A minibinder against DNA polymerase III subunit beta

The surface covered by this minibinder was a patch of strands and loops on DNA polymerase III subunit beta from Vibrionales, or possibly on one domain of that protein. Acidic side chains clustered on one part of it, while another offered exposed backbone, a methionine and a tryptophan. All structures and binding effects described here were predicted by computation, and none was measured in a laboratory.

Target sequence: MKKVALVSLGVALLAGCATQQVGWEQDNQAVIAESTVTLKSNLWLNKMPTIGEVQDNTLHGALYLESDSTLPAELDVENISIQQGEETWMIDGDLLEMRTHSPNQWEVVFVWQFPVDPNQPVNVALLLNNNDKVEWLVENNVQIDTVY

Starting binder, 93 residues: DEKEEVSKEEMEEAEKEVKFFAKMVKRMKKSPPTKRDLNRAFSSIRKLMRRIRRIIRRAPEEDREELKKMIKVLKILLRVINELLEEAYKAAQ

Folding the sequences together gives this model.
């Protein structure tokens, strides 16, 4: 037993998403510049009391890149793809904030508004770039926490 | 013509920012700042690097080598910041 088919049919044809094939079959761990880099995703919606019927679909993300060794200084995140069911959204790296907590733990922070169902998990994919070599890290079935 | 004029303004702004960060990192080497300041610089330099890469994708060929040189400078700055962070974490032990 060795094959997991993650084929999602009926993906919406969105500009940008169709031009970059996400490696959804990839693991949440890869060797990059001799460092084993692991993705750990934290996602939440901040549900503040609202006046009226306006629904706040602001997704917050804190994605950790962790290694037992020093992360490559030139490692960067090109984009993040979020998949829920047949919907896929992309967050450009220009919208990301990267924080270095230690030489072996970086945090990728984003705030993005898209219509996710907080009661369903999502798949998270990061496109990493290290000296023009790209690699996907994927974490499947990430739960979305609700914070009040 | 319009595309080249926009690219020129973006290149000048990017070059100014690269020089700004180069001066900042040089000061950080002489007088290492807090981990928070190092993280902030690290994040800001990566944002600039990403913006320059987007400019490269739509820039005419004659501008790409200068933009790539800016990327090389920023990579060096990131390595220096990473070393300073390593030193800061060792000192906290």
């Amino acid at each position: 037993m060795k094959k997991v088919a993650l084929v999602s049919l009926g993906v919406a044809l969105l500009a940008g998403c169709a031009t970059q094939q996400v490696g959804w079959e990839q693991d949440n761990q890869a060797v990059i510049a001799e460092s084993t880099v692991t993705l750990k995703s934290n996602l939440w919606l901040n549900k503040m009391p609202t006046i009226g019927e306006v629904q706040d679909n602001t997704l917050h993300g804190a994605l950790y890149l962790e290694s037992d060794s020093t992360l490559p200084a030139e490692l960067d995140v090109e984009n993040i793809s979020i998949q829920q069911g047949e919907e896929t959204w992309m967050i450009d790296g220009d919208l990301l904030e990267m924080r270095t907590h230690s030489p072996n733990q970086w945090e990728v922070v984003f705030v993005w508004q898209f219509p996710v169902d907080p009661n369903q998990p999502v798949n998270v994919a990061l496109l990493l770039n290290n000296n023009d070599k790209v690699e996907w890290l994927v974490e499947n079935n990430v739960q979305i926490d609700t914070v009040y | 013509d319009e595309k080249e004029e926009v690219s020129k303004e973006e290149m000048e702004e990017a070059e100014k920012e690269v020089k700004f960060f180069a001066k900042m990192v040089k000061r950080m080497k002489k007088s290492p700042p807090t981990k928070r300041d190092l993280n902030r610089a690290f994040s800001s330099i990566r944002k600039l690097m990403r913006r320059i890469r987007r400019i490269i994708r739509r820039a005419p060929e004659e501008d790409r080598e200068e933009l790539k040189k800016m990327i090389k400078v920023l990579k060096i700055l990131l390595r220096v910041i990473n070393e300073l962070l390593e030193e800061a974490y060792k000192a906290a032990q």

The binder met the target with its second and third helices. Helix 2 faced the target's M98, T100 and W106 and the acids D76, E78, D92 and D94. Helix 3 lay along the target's loop from T70 to E74 and reached H101 to P103. Each design was made from, and compared with, the best sequence up to that point, called the parent sequence. All mutations were in the binder.

1. R50N was inferior to the starting sequence by the score. The arginine, on helix 2, had formed salt bridges with the target's D76 and E78 and hydrogen bonds to the backbone of V77, E78 and G93. Asparagine is short and neutral, and probably could not serve this acidic cluster, although the complex was modelled too uncertainly to assign new contacts.

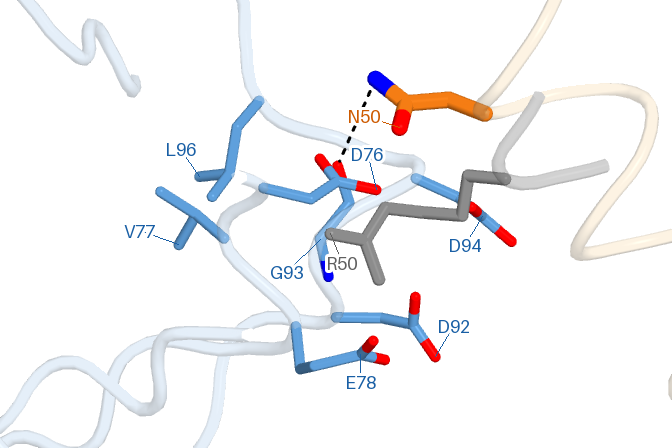
R50N near the target's D76, E78, G93 and D94, with the old side chain in gray, the new one in orange and target residues in blue. Dashes in these pictures mark polar contacts in a single prediction; the discussion ignores those that don't recur across predictions.

2. K35E, N39Q and E62K together raised the predicted affinity. On helix 2, Q39 kept the asparagine's packing and backbone hydrogen bond at the target's T100 and added a second hydrogen bond to that residue. E35 only grazed T100, which the lysine had not steadily touched, and position 62 on helix 3 made no lasting contact in either form. Salt bridges from the binder's R50, R53 and R54 were also redistributed. The longer amide may have helped, but no mutation was tested alone. All three entered the parent sequence.

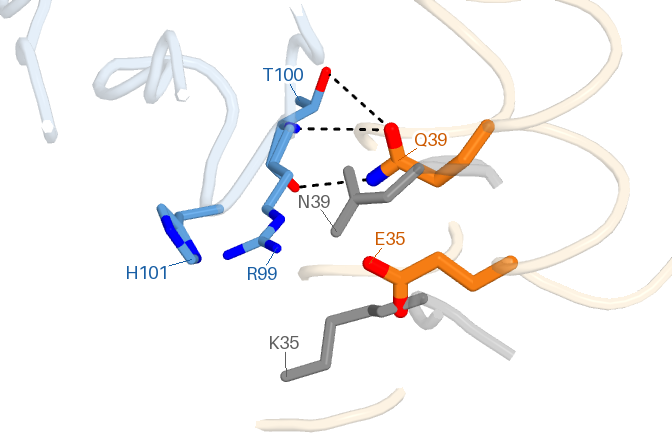
N39Q and K35E beside the target's R99, T100 and H101.

3. With F42L, predicted affinity was much lower. The phenylalanine on helix 2 had packed against the target's W106, and the leucine variant gave no reliable binding arrangement. Leucine is also hydrophobic, so the loss suggested a need for the broad, flat surface of an aromatic ring.

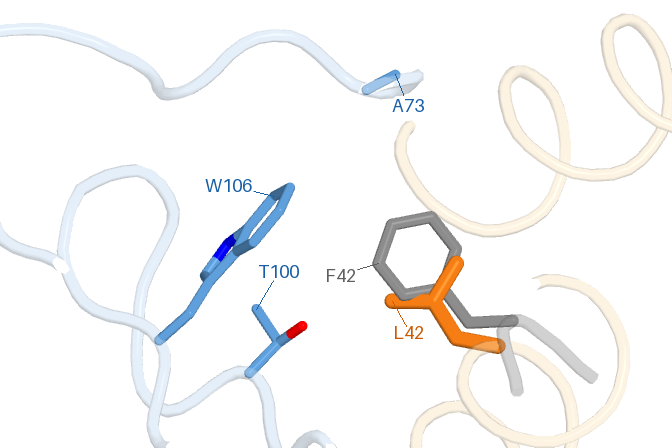
F42L with the target's A73, T100 and W106.

4. R79K proved far inferior by the score. From helix 3, the arginine had lain against the target's E74 and formed a salt bridge with it. The lysine variant could not be placed with confidence. Positive charge alone was apparently insufficient, perhaps because lysine lacks the reach and multiple hydrogen bond donors of the guanidinium group.

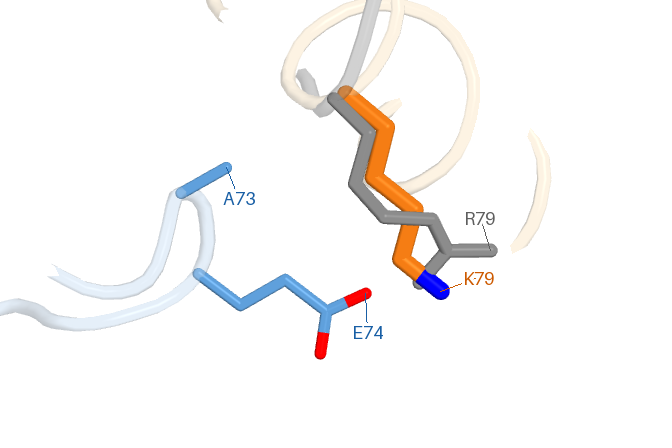
R79K next to the target's A73 and E74.

5. S43N gave a higher predicted affinity. In the parent sequence, this serine on helix 2 had no steady partner. Asparagine packed on the target's M98 and hydrogen-bonded to its backbone, while the binder's Q39 gave up its extra bond to T100. The slightly longer side chain seemed better able to reach the exposed strand, and it was carried forward.

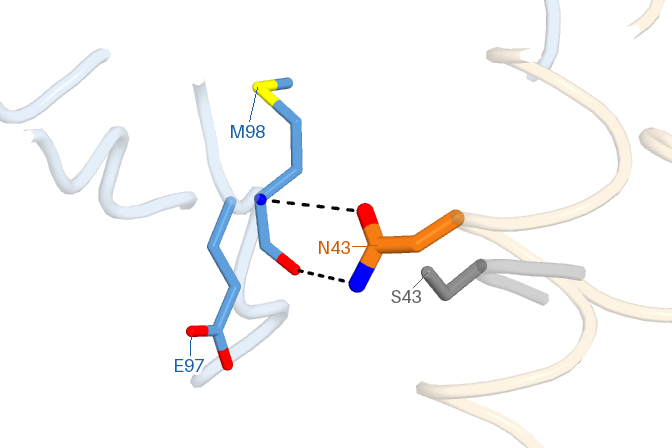
S43N alongside the target's E97 and M98.

6. M49H was far superior by the score. Neither methionine nor histidine at this helix 2 position made steady contact with the target, so direct contacts did not explain the gain. Elsewhere, the binder's R53 and R54 gained salt bridges to the target's D76 and E78, respectively, and its N82 bonded to the backbone of L71. The binder's R46 lost its bond to the L75 backbone, its salt bridge to D76 and its packing on W106. The histidine may have acted indirectly, by changing how the helices sat, and it joined the parent sequence.

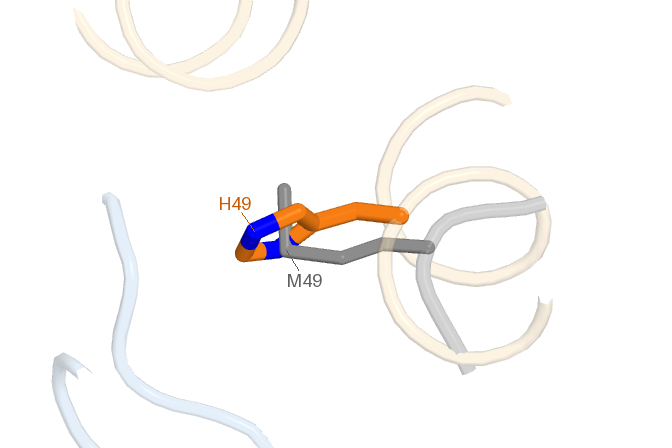
M49H, with no target residue close enough to be drawn.

7. Predicted affinity fell with R53H. The arginine on helix 2 had paired with both D76 and E78 of the target, whereas histidine made only a hydrogen bond to D132. A shorter and mostly neutral side chain was probably a poor substitute for a cation spanning two acids.

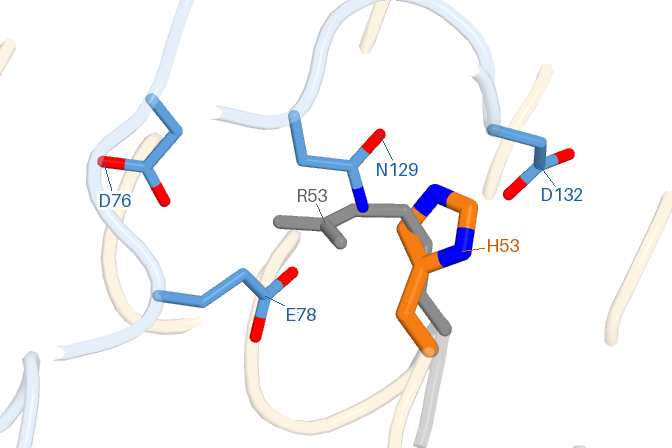
R53H among the target's D76, E78, N129 and D132.

8. I55A, K75A and Y89F left the score about level. Position 55 on helix 2 had no steady contact before or after. On helix 3, A75 still packed on the target's E74 but lost the lysine's hydrogen bond to N131. The ring at 89 shifted from the target's S102 and P103 to T100, H101 and S102. The tyrosine hydroxyl appeared dispensable, though opposing effects could have cancelled. The parent sequence was retained.

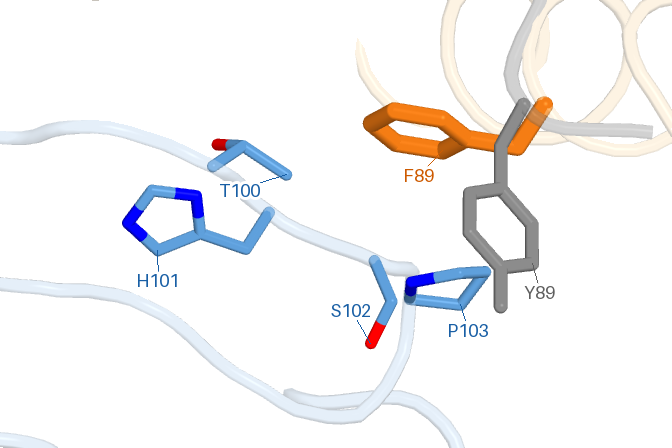
Y89F against the target's T100, H101, S102 and P103.

9. R46H lowered the predicted affinity sharply. The arginine on helix 2 had packed on the target's D76 and M98. Histidine kept M98, touched W106 and bonded to the L75 backbone, but the binder's Q39 and N43 lost their backbone hydrogen bonds to T100 and M98. Despite some new contacts, the compact ring seemed to disturb the fit of its neighbors along the strand.

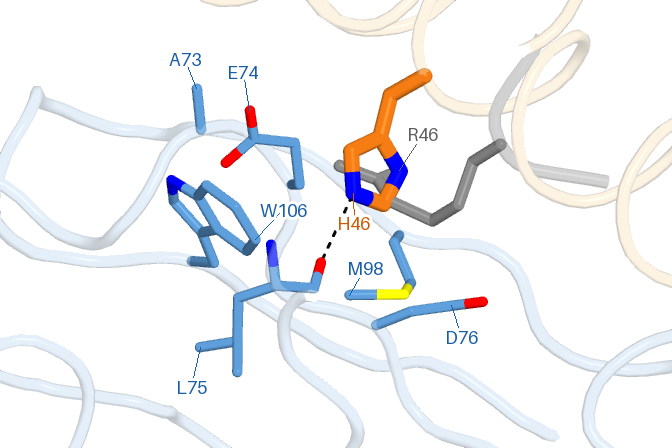
R46H surrounded by the target's L75, D76, M98 and W106.

10. By the score, R50P was greatly inferior. In this parent sequence the arginine formed salt bridges with the target's D76 and D94 and packed on G93, while proline scarcely reached D94. Helix 3 of the binder also lost packing at R79 and L85. Proline removed the charge and, lacking a backbone NH, may have distorted helix 2 as well.

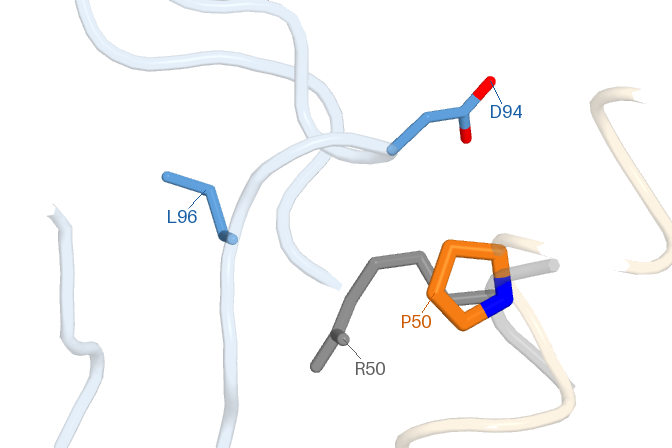
R50P near the target's D94 and L96, with the old binder superimposed on the new pose.

11. Combining Q39R, K75Y and Y89L produced a much lower predicted affinity. The original residues had hydrogen-bonded to the target's T100 backbone, contacted E74 and N131, and packed on S102 and P103, respectively. No dependable model of the new complex emerged. Bulkier side chains at 39 and 75, or loss of the ring at 89, could each have contributed.

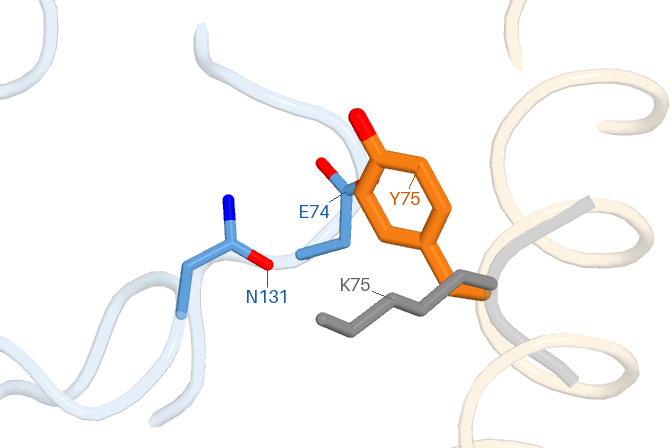
K75Y near the target's E74 and N131, with the variant superimposed on the earlier design's pose.

12. R50Q was likewise far inferior by the score. Glutamine packed on the target's D76 and hydrogen-bonded to it, but replaced neither the arginine's two salt bridges nor its contact with G93. Together with the asparagine and proline results, this implied that the site called for a long, positively charged side chain.

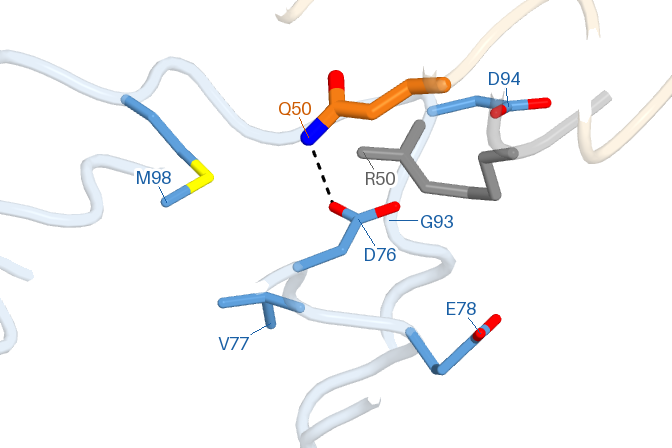
R50Q facing the target's D76, E78, G93 and D94.

13. K75A alone left the predicted affinity essentially unchanged. Alanine retained packing on the target's E74 and lost the hydrogen bond to N131, while the binder's L78 gained contact with E74. As in design 8, the lysine's bond appeared to contribute little. The parent sequence kept K75.

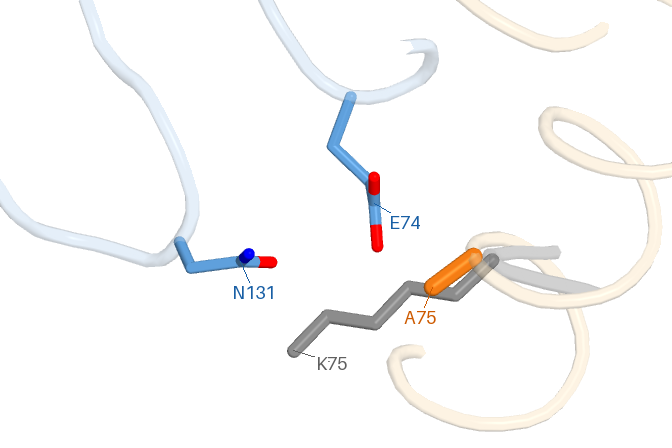
K75A with the target's E74 and N131.

14. A large drop in predicted affinity followed N43I, R54Y and K75H. Isoleucine still packed on the target's M98, but its side chain could not hydrogen-bond to the backbone. On helix 2, R54 had formed salt bridges with the target's E78 and D92 and bonded to the E78 backbone, whereas tyrosine merely brushed D94. H75 preserved the lysine's contacts. The lost polar interactions at 43 and 54 were the likelier causes, but their effects could not be separated.

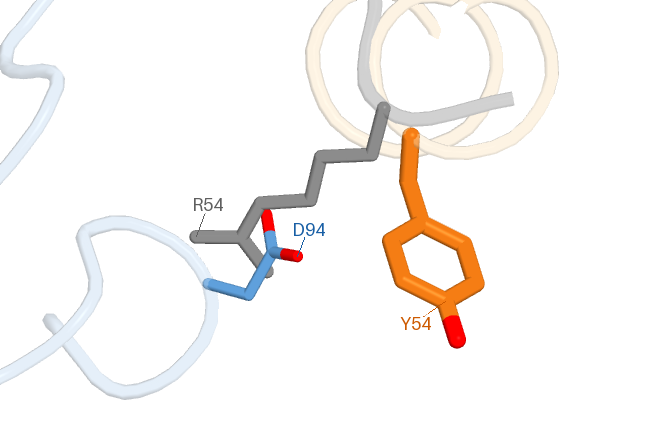
R54Y near the target's D94, with the old binder superimposed on the new pose.

15. R46Q was markedly inferior by the score. The arginine's packing on the target's D76 and M98 gave way to glancing contacts with those residues and with L75, T100 and W106. The binder's R50 also lost its salt bridge to D94. Since histidine had fared poorly too, arginine's length, and possibly its charge near D76, seemed to matter even without a steady salt bridge.

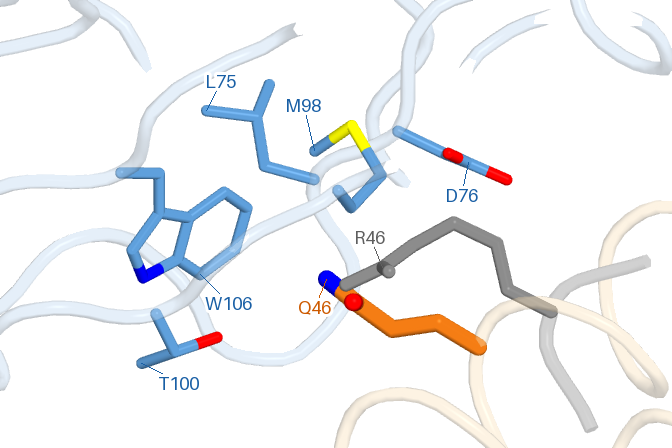
R46Q amid the target's L75, D76, M98, T100 and W106.

16. Predicted affinity was lower with R57L, R79D and E86D. Position 57 on helix 2 had no steady contact in either form. On helix 3, D79 replaced a salt bridge to the target's E74 with a nearby like charge, and the shorter D86 nearly lost contact with P103. Repulsion was a plausible contributor but was not isolated. The contacts did not explain why the drop was smaller than that caused by R79K in an earlier parent sequence.

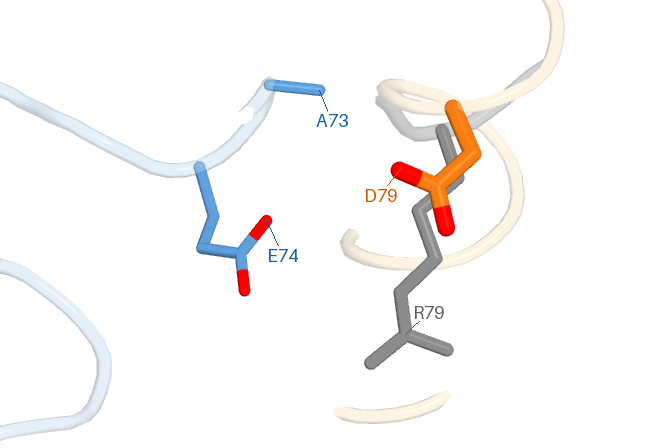
R79D opposite the target's A73 and E74.

The best sequence overall was design 6, which carried K35E, N39Q, S43N, M49H and E62K. It was far superior to the starting binder by the score, and its interface was predicted with confidence.

Final sequence: DEKEEVSKEEMEEAEKEVKFFAKMVKRMKKSPPTERDLQRAFNSIRKLHRRIRRIIRRAPEKDREELKKMIKVLKILLRVINELLEEAYKAAQ

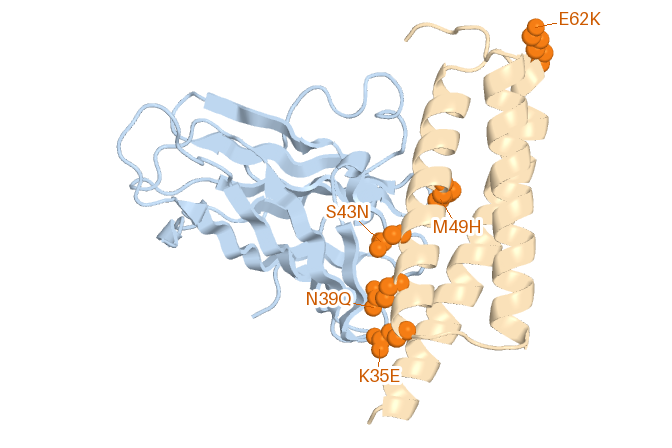
The final complex, with the target in pale blue, the binder in pale orange and the side chains that differ from the start as orange spheres.

For this target, the predictions favored a helix presenting arginines at binder positions 46, 50 and 53 to the acidic cluster around the target's D76, with R54 probably assisting. They favored an aromatic ring at 42 against the target's W106, and amides at 43 and, less certainly, 39 to bond with the backbone of M98 and T100. Histidine was preferred to methionine at 49, despite making no steady contact. On helix 3, arginine at 79 suited the target's E74, while position 75 tolerated alanine and position 89 appeared to accept either tyrosine or phenylalanine. The changes to avoid were shorter or neutral replacements for the interface arginines, proline at 50, and even the seemingly conservative F42L and R79K.